Interviewer: A phenylalanine sits in a proline-rich target loop, with arginines elsewhere in the site. This is a bacterial 6-O-methylguanine DNA methyltransferase, and its partner is a 73-residue minibinder.

The target reads: MSAEEETSFRGASVYERIYAITRRIPPGRLASYAQIAAIEGHCTPRMVGYAMAAVGARPVPWQRVINSRGTISERRHGGGTGRQRQLLENEGVVFDRYGRVDFEVFGWSGPDWGWLDDNGFFPAPPPSNPRRRRRMSRELDAR

The starting binder reads: MTLKEKAEKRRARFVEWKGNLEKNFAKSLKEQAEEGPKVDKEPAEDINEMMEEAIAWAEEMIAELDELLEELS

Here is the predicted structure of the unmutated complex.
Amino acid sequence: MSAEEETSFRGASVYERIYAITRRIPPGRLASYAQIAAIEGHCTPRMVGYAMAAVGARPVPWQRVINSRGTISERRHGGGTGRQRQLLENEGVVFDRYGRVDFEVFGWSGPDWGWLDDNGFFPAPPPSNPRRRRRMSRELDAR
Amino acid sequence: MTLKEKAEKRRARFVEWKGNLEKNFAKSLKEQAEEGPKVDKEPAEDINEMMEEAIAWAEEMIAELDELLEELS
């Protein structure tokens, strides 16, 4: 019926593009600010942070975007880290005793190639655990 | 579309993406030096490393596509 209802995000504002990408993150999966920026292709990780802070009442799962170390920063006015963590735990995300998540378990691999191409977005590697955590794991794995 | 044409198109997308990353990396470095609204963001000390890793990944993808294109020529 309405071909006009199938518009792509190619001409959308940078914030609308960031929100469109963020909506693709499934419940219980996490993206990093750097991952989202790379998929959008023309913005910075800080701009993704600005977009998450400006989300307001929009139905965007902003809680699924965290930093590449697998942590959530100190609360901002209006939200706080306690709320974001609670929402993620309700989705099945597990934080370790240091307040970090394991991207090997919870990292989002990104949208499929067709959707990226249709909307003028780009592939990006999924987030990975920091080298400090990898170094510790490697010492254990050597056993 | 032929396998060759698919590979050429995908290679061009990775080249474009790499160029965007290099440009946005410069922008991110500038942002690290400037004060702005306090928001959740990547740790400043990680930005360089993350961007270098992403660029290296793109270069690996391009190199793999170049090898495929040579085999198809």

Designer: That phenylalanine is F122. The binder's first helix lies along it, while the second passes R69. All structures and binding effects here are predicted by computer, not measured. Each variant is compared with the incumbent, the best design so far. Substitutions are in the binder, and the residues they touch are the target's.

Interviewer: Take R to K at position 10, in the first helix, where R10 rests against target W113.

Designer: Predicted binding is weaker, so the starting design stays. K10 still meets W113, but binder K9 loses its salt bridge to D117, and binder W17 its packing against A38. Those indirect losses may be responsible.

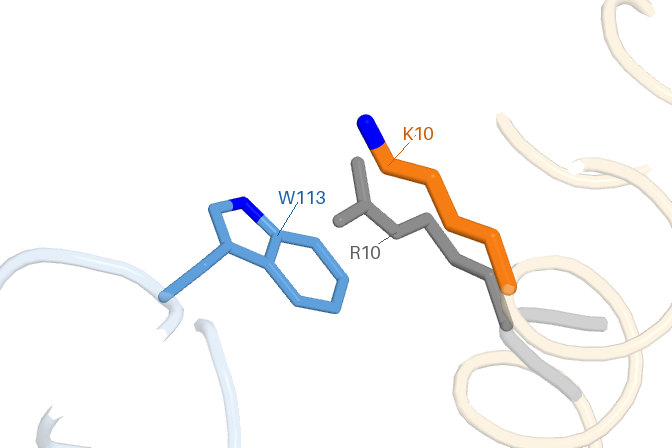
R to K at position 10 beside W113, with the old side chain gray, the new one orange and target residues blue. These views use one predicted model apiece and draw its polar contacts as dashes; only those that persist from model to model count as bonds in the text.

Interviewer: Now combine that substitution with A to N at position 54 and W to F at position 57, both in the second helix. A54 has no steady partner, and W57 covers target P123, A124 and P125.

Designer: This ranks higher and becomes the incumbent. The pose shifts: K10 keeps W113, F57 retains only P125, and N54 grazes A34, A38 and P125. Since K10 alone ranks lower, the other substitutions probably help, but I cannot separate them.

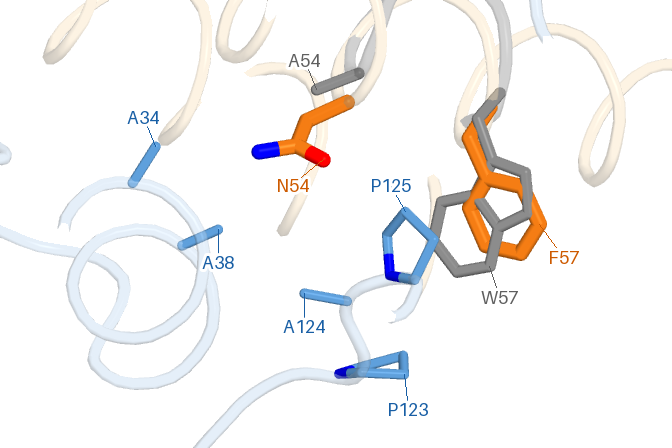
W to F at position 57 and A to N at position 54, with target A34, A38 and P123 to P125.

Interviewer: What about M to S at position 50? The methionine lies against target A34 and S68.

Designer: Predicted binding strengthens, and S50 is kept. It only brushes those residues, so added contact is not the explanation. A small polar side chain may simply fit more comfortably.

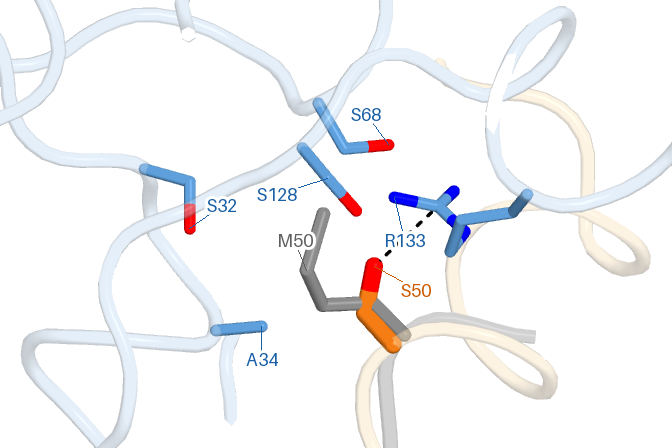
M to S at position 50, near target A34 and S68.

Interviewer: Consider E to D at position 16, E to R at position 42 and E to D at position 49. Binder E16 touches F122, E42 meets N67 and hydrogen-bonds to S68, and E49 pairs with R133.

Designer: The variant ranks far lower. D16 scarcely reaches F122, R42 just skims R69, and D49 touches R133 without the salt bridge. Shorter acids and a positive charge near a target arginine could all contribute.

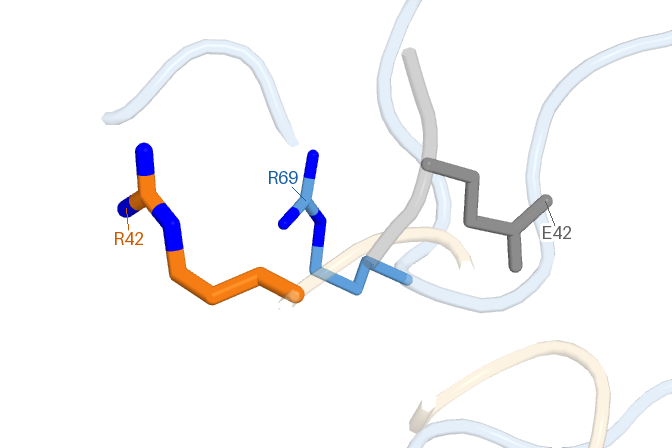
E to R at position 42 near target R69, with the old binder laid onto the new pose.

Interviewer: Suppose E16, against target F122, changes alone: E to Y at position 16.

Designer: That gives stronger predicted binding and a new incumbent. Y16 lies against F122, and binder R13 regains contact with the same ring. An aromatic side chain probably complements this nonpolar surface better than an acid does.

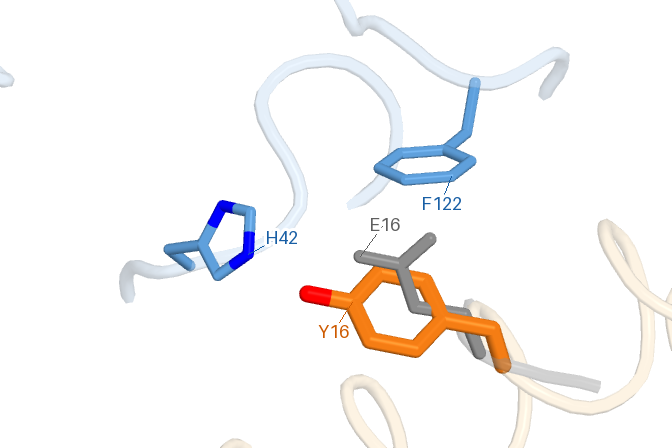
E to Y at position 16, with target H42 and F122.

Interviewer: And P to A at position 43? This proline, early in the second helix, leans on target R69.

Designer: It ranks lower and is dropped. A43 hardly touches R69, and binder contacts with T44, Y50 and N67 disappear. Alanine seems to offer the arginine too little.

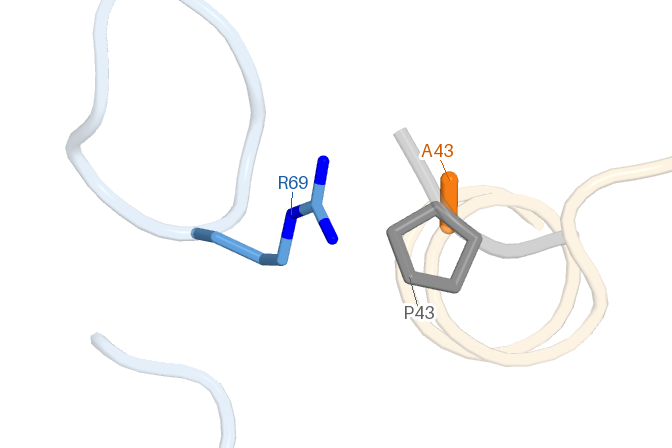
P to A at position 43, beside target R69.

Interviewer: Take R to H at position 13, N to L at position 20 and E to Y at position 31. Binder R13 bridges to D117, touches F122 and hydrogen-bonds to the F121 backbone. N20 hydrogen-bonds to H42, and E31 to T44 and R46.

Designer: The ranking is about level, so none is adopted. H13 keeps only F122 and Y31 grazes R46, while L20 settles against G41, H42 and F122. The new packing may offset the lost polar bonds.

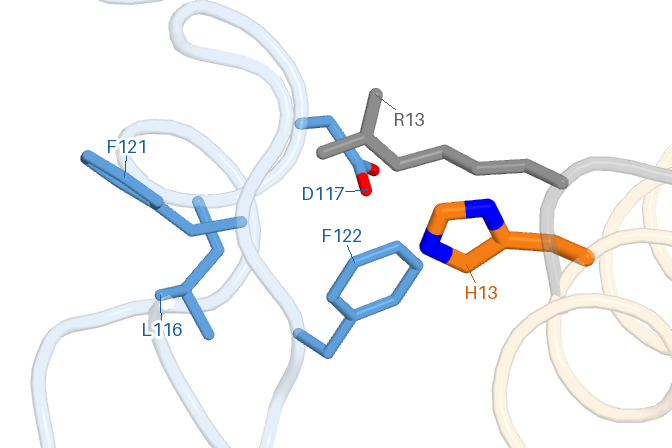
R to H at position 13, with target L116, D117, F121 and F122.

Interviewer: How does M to V at position 51 fare? M51, in the second helix, sits against target P45.

Designer: Predicted binding is much weaker. V51 barely reaches the proline. Methionine's length probably matters, and branched valine is also less suited to a helix.

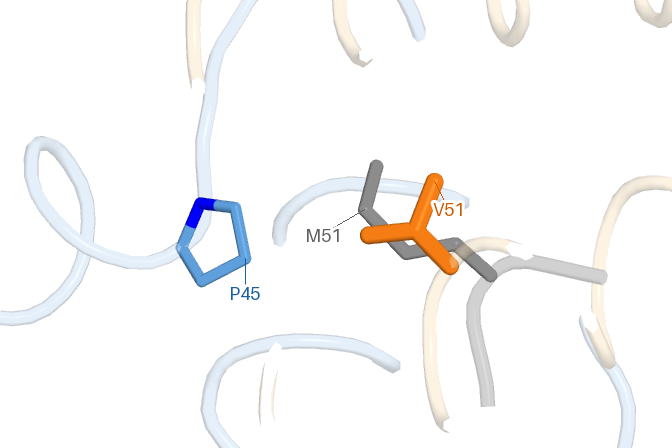
M to V at position 51, beside target P45.

Interviewer: What of E to K at position 35? This glutamate, late in the first helix, has no steady partner.

Designer: The ranking hardly moves, and E35 stays. K35 lies against target R46 despite their like charges, and nearby contacts are both gained and lost. The position appears tolerant.

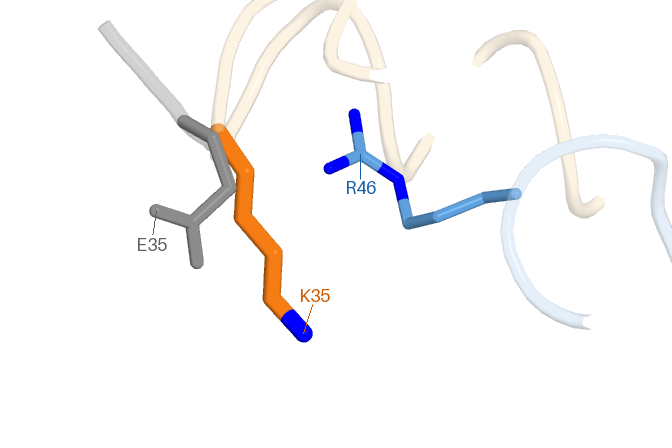
E to K at position 35, beside target R46.

Interviewer: Then N to T at position 24? N24 touches target H42 and C43 and hydrogen-bonds to the backbone of G41 and C43.

Designer: Predicted binding is essentially unchanged, so the incumbent stands. T24 loses the hydrogen bonds but keeps touching H42 and C43, which suggests that filling the space is enough.

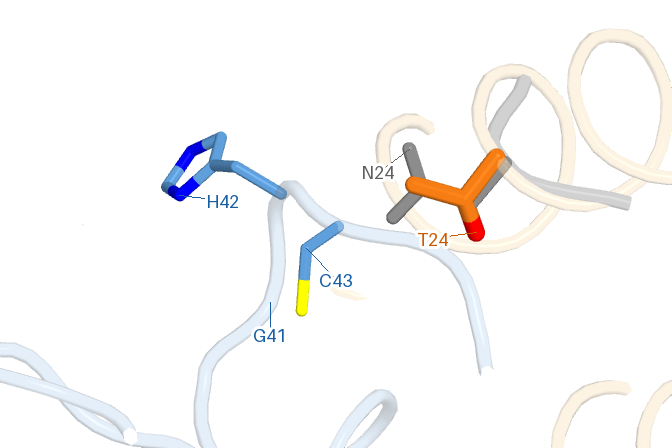
N to T at position 24, with target G41, H42 and C43.

Interviewer: Return to the tyrosine against target F122, with Y to S at position 16.

Designer: The variant ranks lower, and Y16 remains. S16 has no steady partner, and small gains elsewhere do not compensate. With the glutamate comparison, this supports a large ring beside F122.

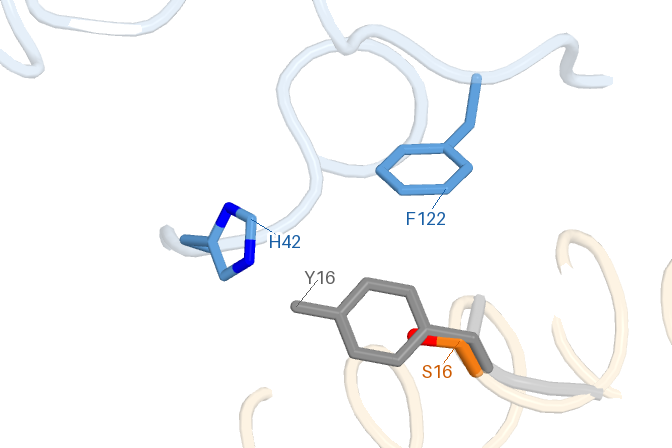
Y to S at position 16, with target H42 and F122.

Interviewer: Try N to L at position 20, P to D at position 43 and D to E at position 46. Binder N20 hydrogen-bonds to H42, P43 touches R69, and D46 forms a salt bridge with R69.

Designer: Predicted binding is stronger, and all three enter the incumbent. L20 contacts G41, H42 and F122. D43 takes over the salt bridge with R69, while the longer E46 touches R69 and P130 and pairs with R133 and R134. Both better packing and wider charge pairing are plausible causes, though neither is isolated.

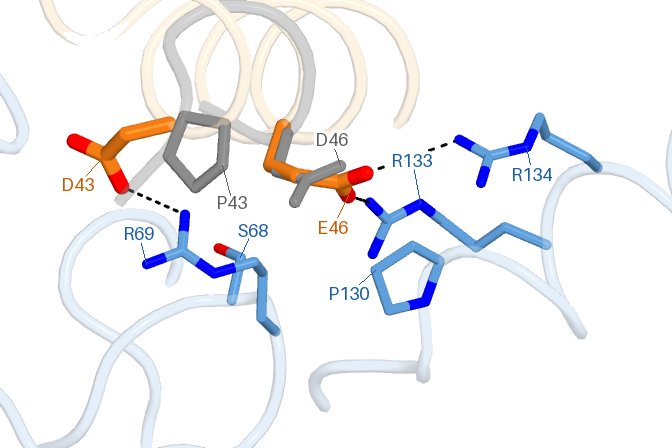
D to E at position 46 and P to D at position 43, with target R69, P130, R133 and R134.

Interviewer: What happens with E to D at position 53, where E53 pairs with target R133?

Designer: It ranks about the same, and E53 is retained. D53 pairs with R134 instead, and binder E46 picks up R131. With so many arginines nearby, either acid can apparently find a partner.

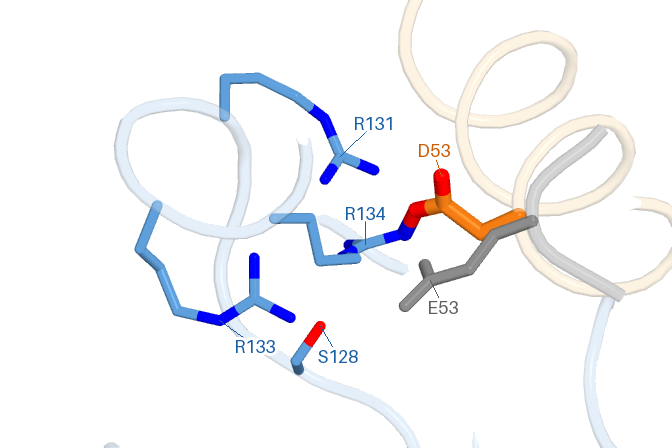
E to D at position 53, near target R131, R133 and R134.

Interviewer: Now F to V at position 14, E to Y at position 35 and D to W at position 43. Binder F14 touches W113 and P123, E35 now bridges to R46, and D43 to R69.

Designer: Together they rank lower and are discarded. V14 has no steady contact, while Y35 and W43 merely brush target R46. Either the lost aromatic packing or the lost salt bridges could explain it.

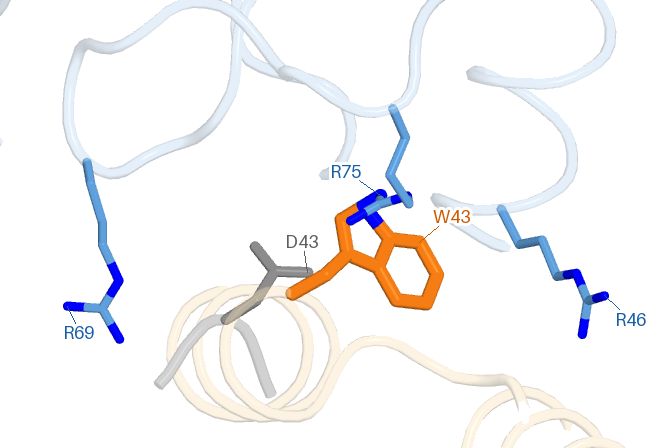
D to W at position 43, with target R46, R69 and R75.

Interviewer: And F to M at position 57, where the ring rests on target P125?

Designer: Predicted binding weakens, so F57 stays. The pose shifts, M57 touches A124 and P125, and binder D43 and E46 gain salt bridges with R76. The contacts do not explain the decline, though a rigid ring may seat better on proline.

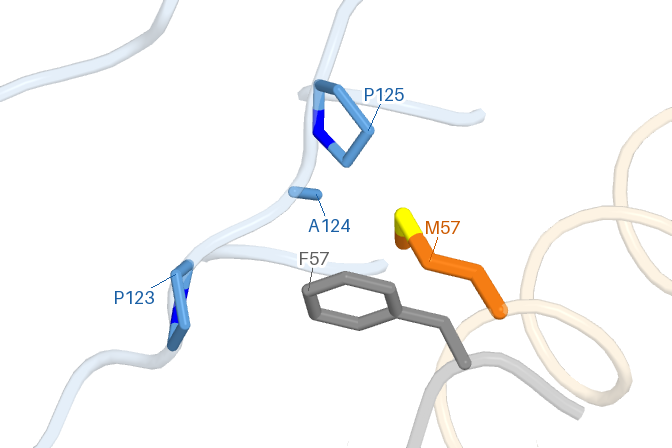
F to M at position 57, with target P123, A124 and P125.

Interviewer: What about L to K at position 20? The leucine sits among target G41, H42 and F122.

Designer: That ranks far lower. K20 keeps only H42, and binder R13 also loses F122. A charged tip is probably a poor match for this largely nonpolar spot.

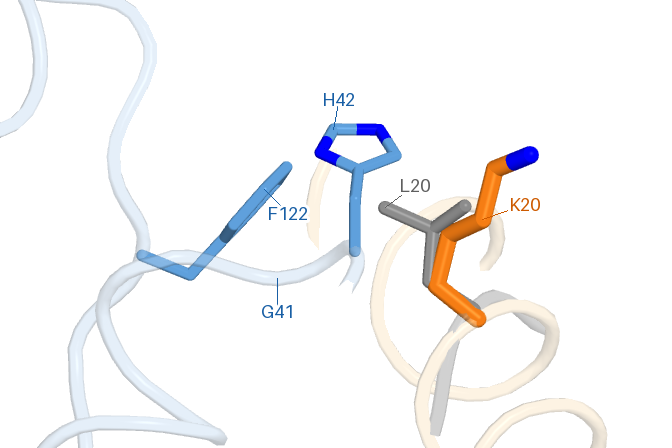
L to K at position 20, with target G41, H42 and F122.

Interviewer: Consider E to Q at position 35, where E35 pairs with target R46.

Designer: There is no clear change in predicted binding, and the incumbent holds. Q35 touches R46 without a salt bridge. As with lysine earlier, the charge here seems to matter little.

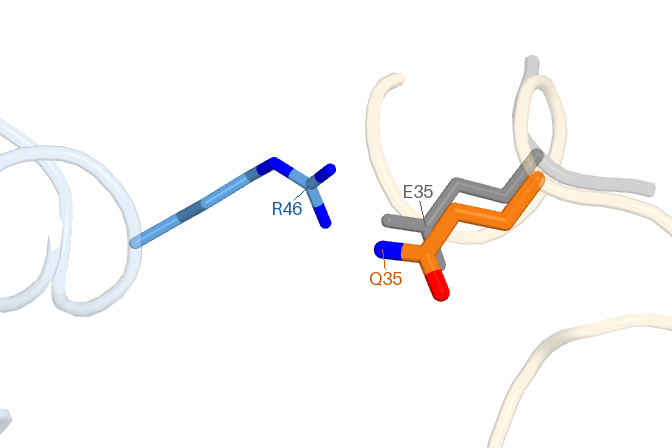
E to Q at position 35, beside target R46.

Interviewer: Take L to M at position 20, E to D at position 42 and M to R at position 51. Binder L20 meets G41, H42 and F122, E42 touches R69, and M51 touches P45.

Designer: This ranks far lower, and the predicted placement is too uncertain for its contacts to be read. Putting a charge against P45 is a possible cause, but the substitutions are not separated.

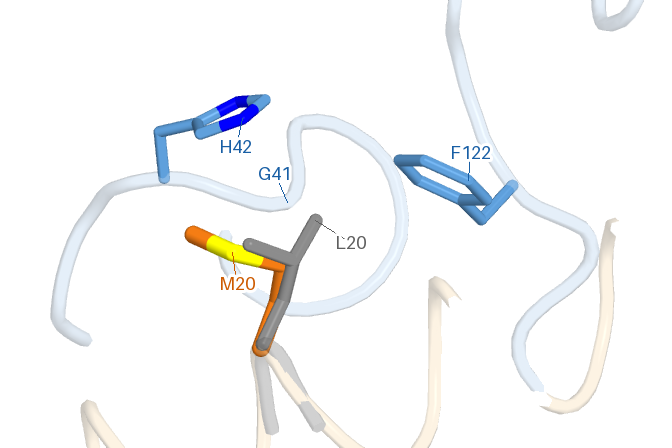
L to M at position 20 with target G41, H42 and F122, the variant laid onto the earlier design's pose.

Interviewer: And S to F at position 28? This first-helix serine lies against target T44.

Designer: Predicted binding is far weaker, so S28 stays. Despite its size, F28 makes little contact with T44. The ring may not fit where the helix passes close to the target.

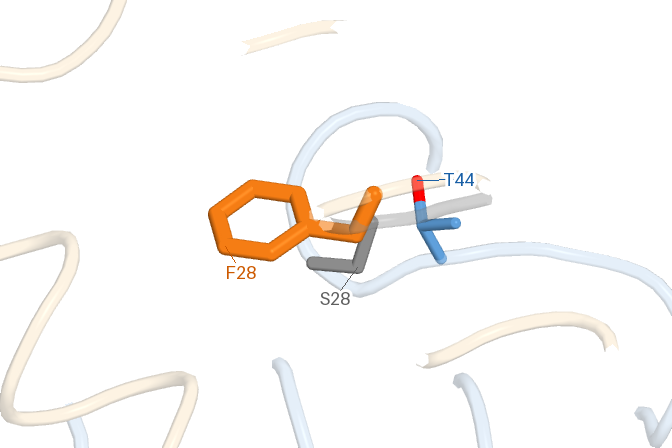
S to F at position 28, beside target T44.

Interviewer: Which design is best overall?

Designer: The incumbent carrying K10, Y16, L20, D43, E46, S50, N54 and F57. It ranks far higher than the start, and its predicted interface is confident.

Its sequence is: MTLKEKAEKKRARFVYWKGLLEKNFAKSLKEQAEEGPKVDKEDAEEINESMEENIAFAEEMIAELDELLEELS

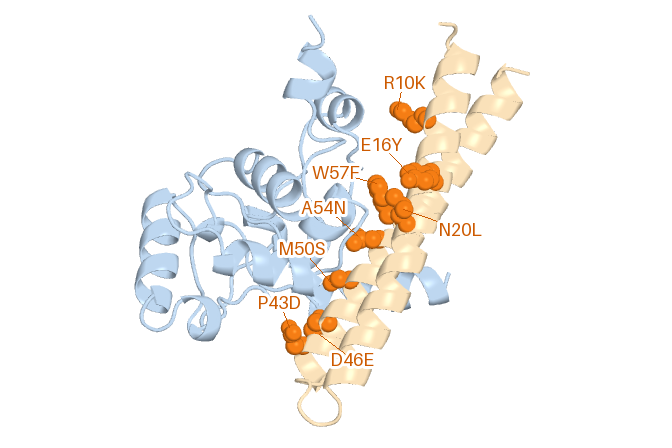
The whole final complex, with the target pale blue, the binder pale orange and side chains that differ from the start as orange spheres.

Interviewer: So what does this target want from a binder?

Designer: The predictions favor nonpolar cover around target F122, with an aromatic ring at binder position 16 and leucine at 20. Binder F14 and W17 extend that cover along the loop, and R13 pairs with D117, though none of these is changed alone. On the second helix, they favor a long nonpolar side chain at 51 against P45 and phenylalanine at 57 against P125.

Acids at binder positions 43, 46, 49 and 53 suit the target's R69, R133 and R134. Small residues are favored at 28 and 50, while 24, 35 and 53 tolerate the single substitutions tried. The predictions argue against lysine at 20, bulk at 28 and short side chains at 16 or 51.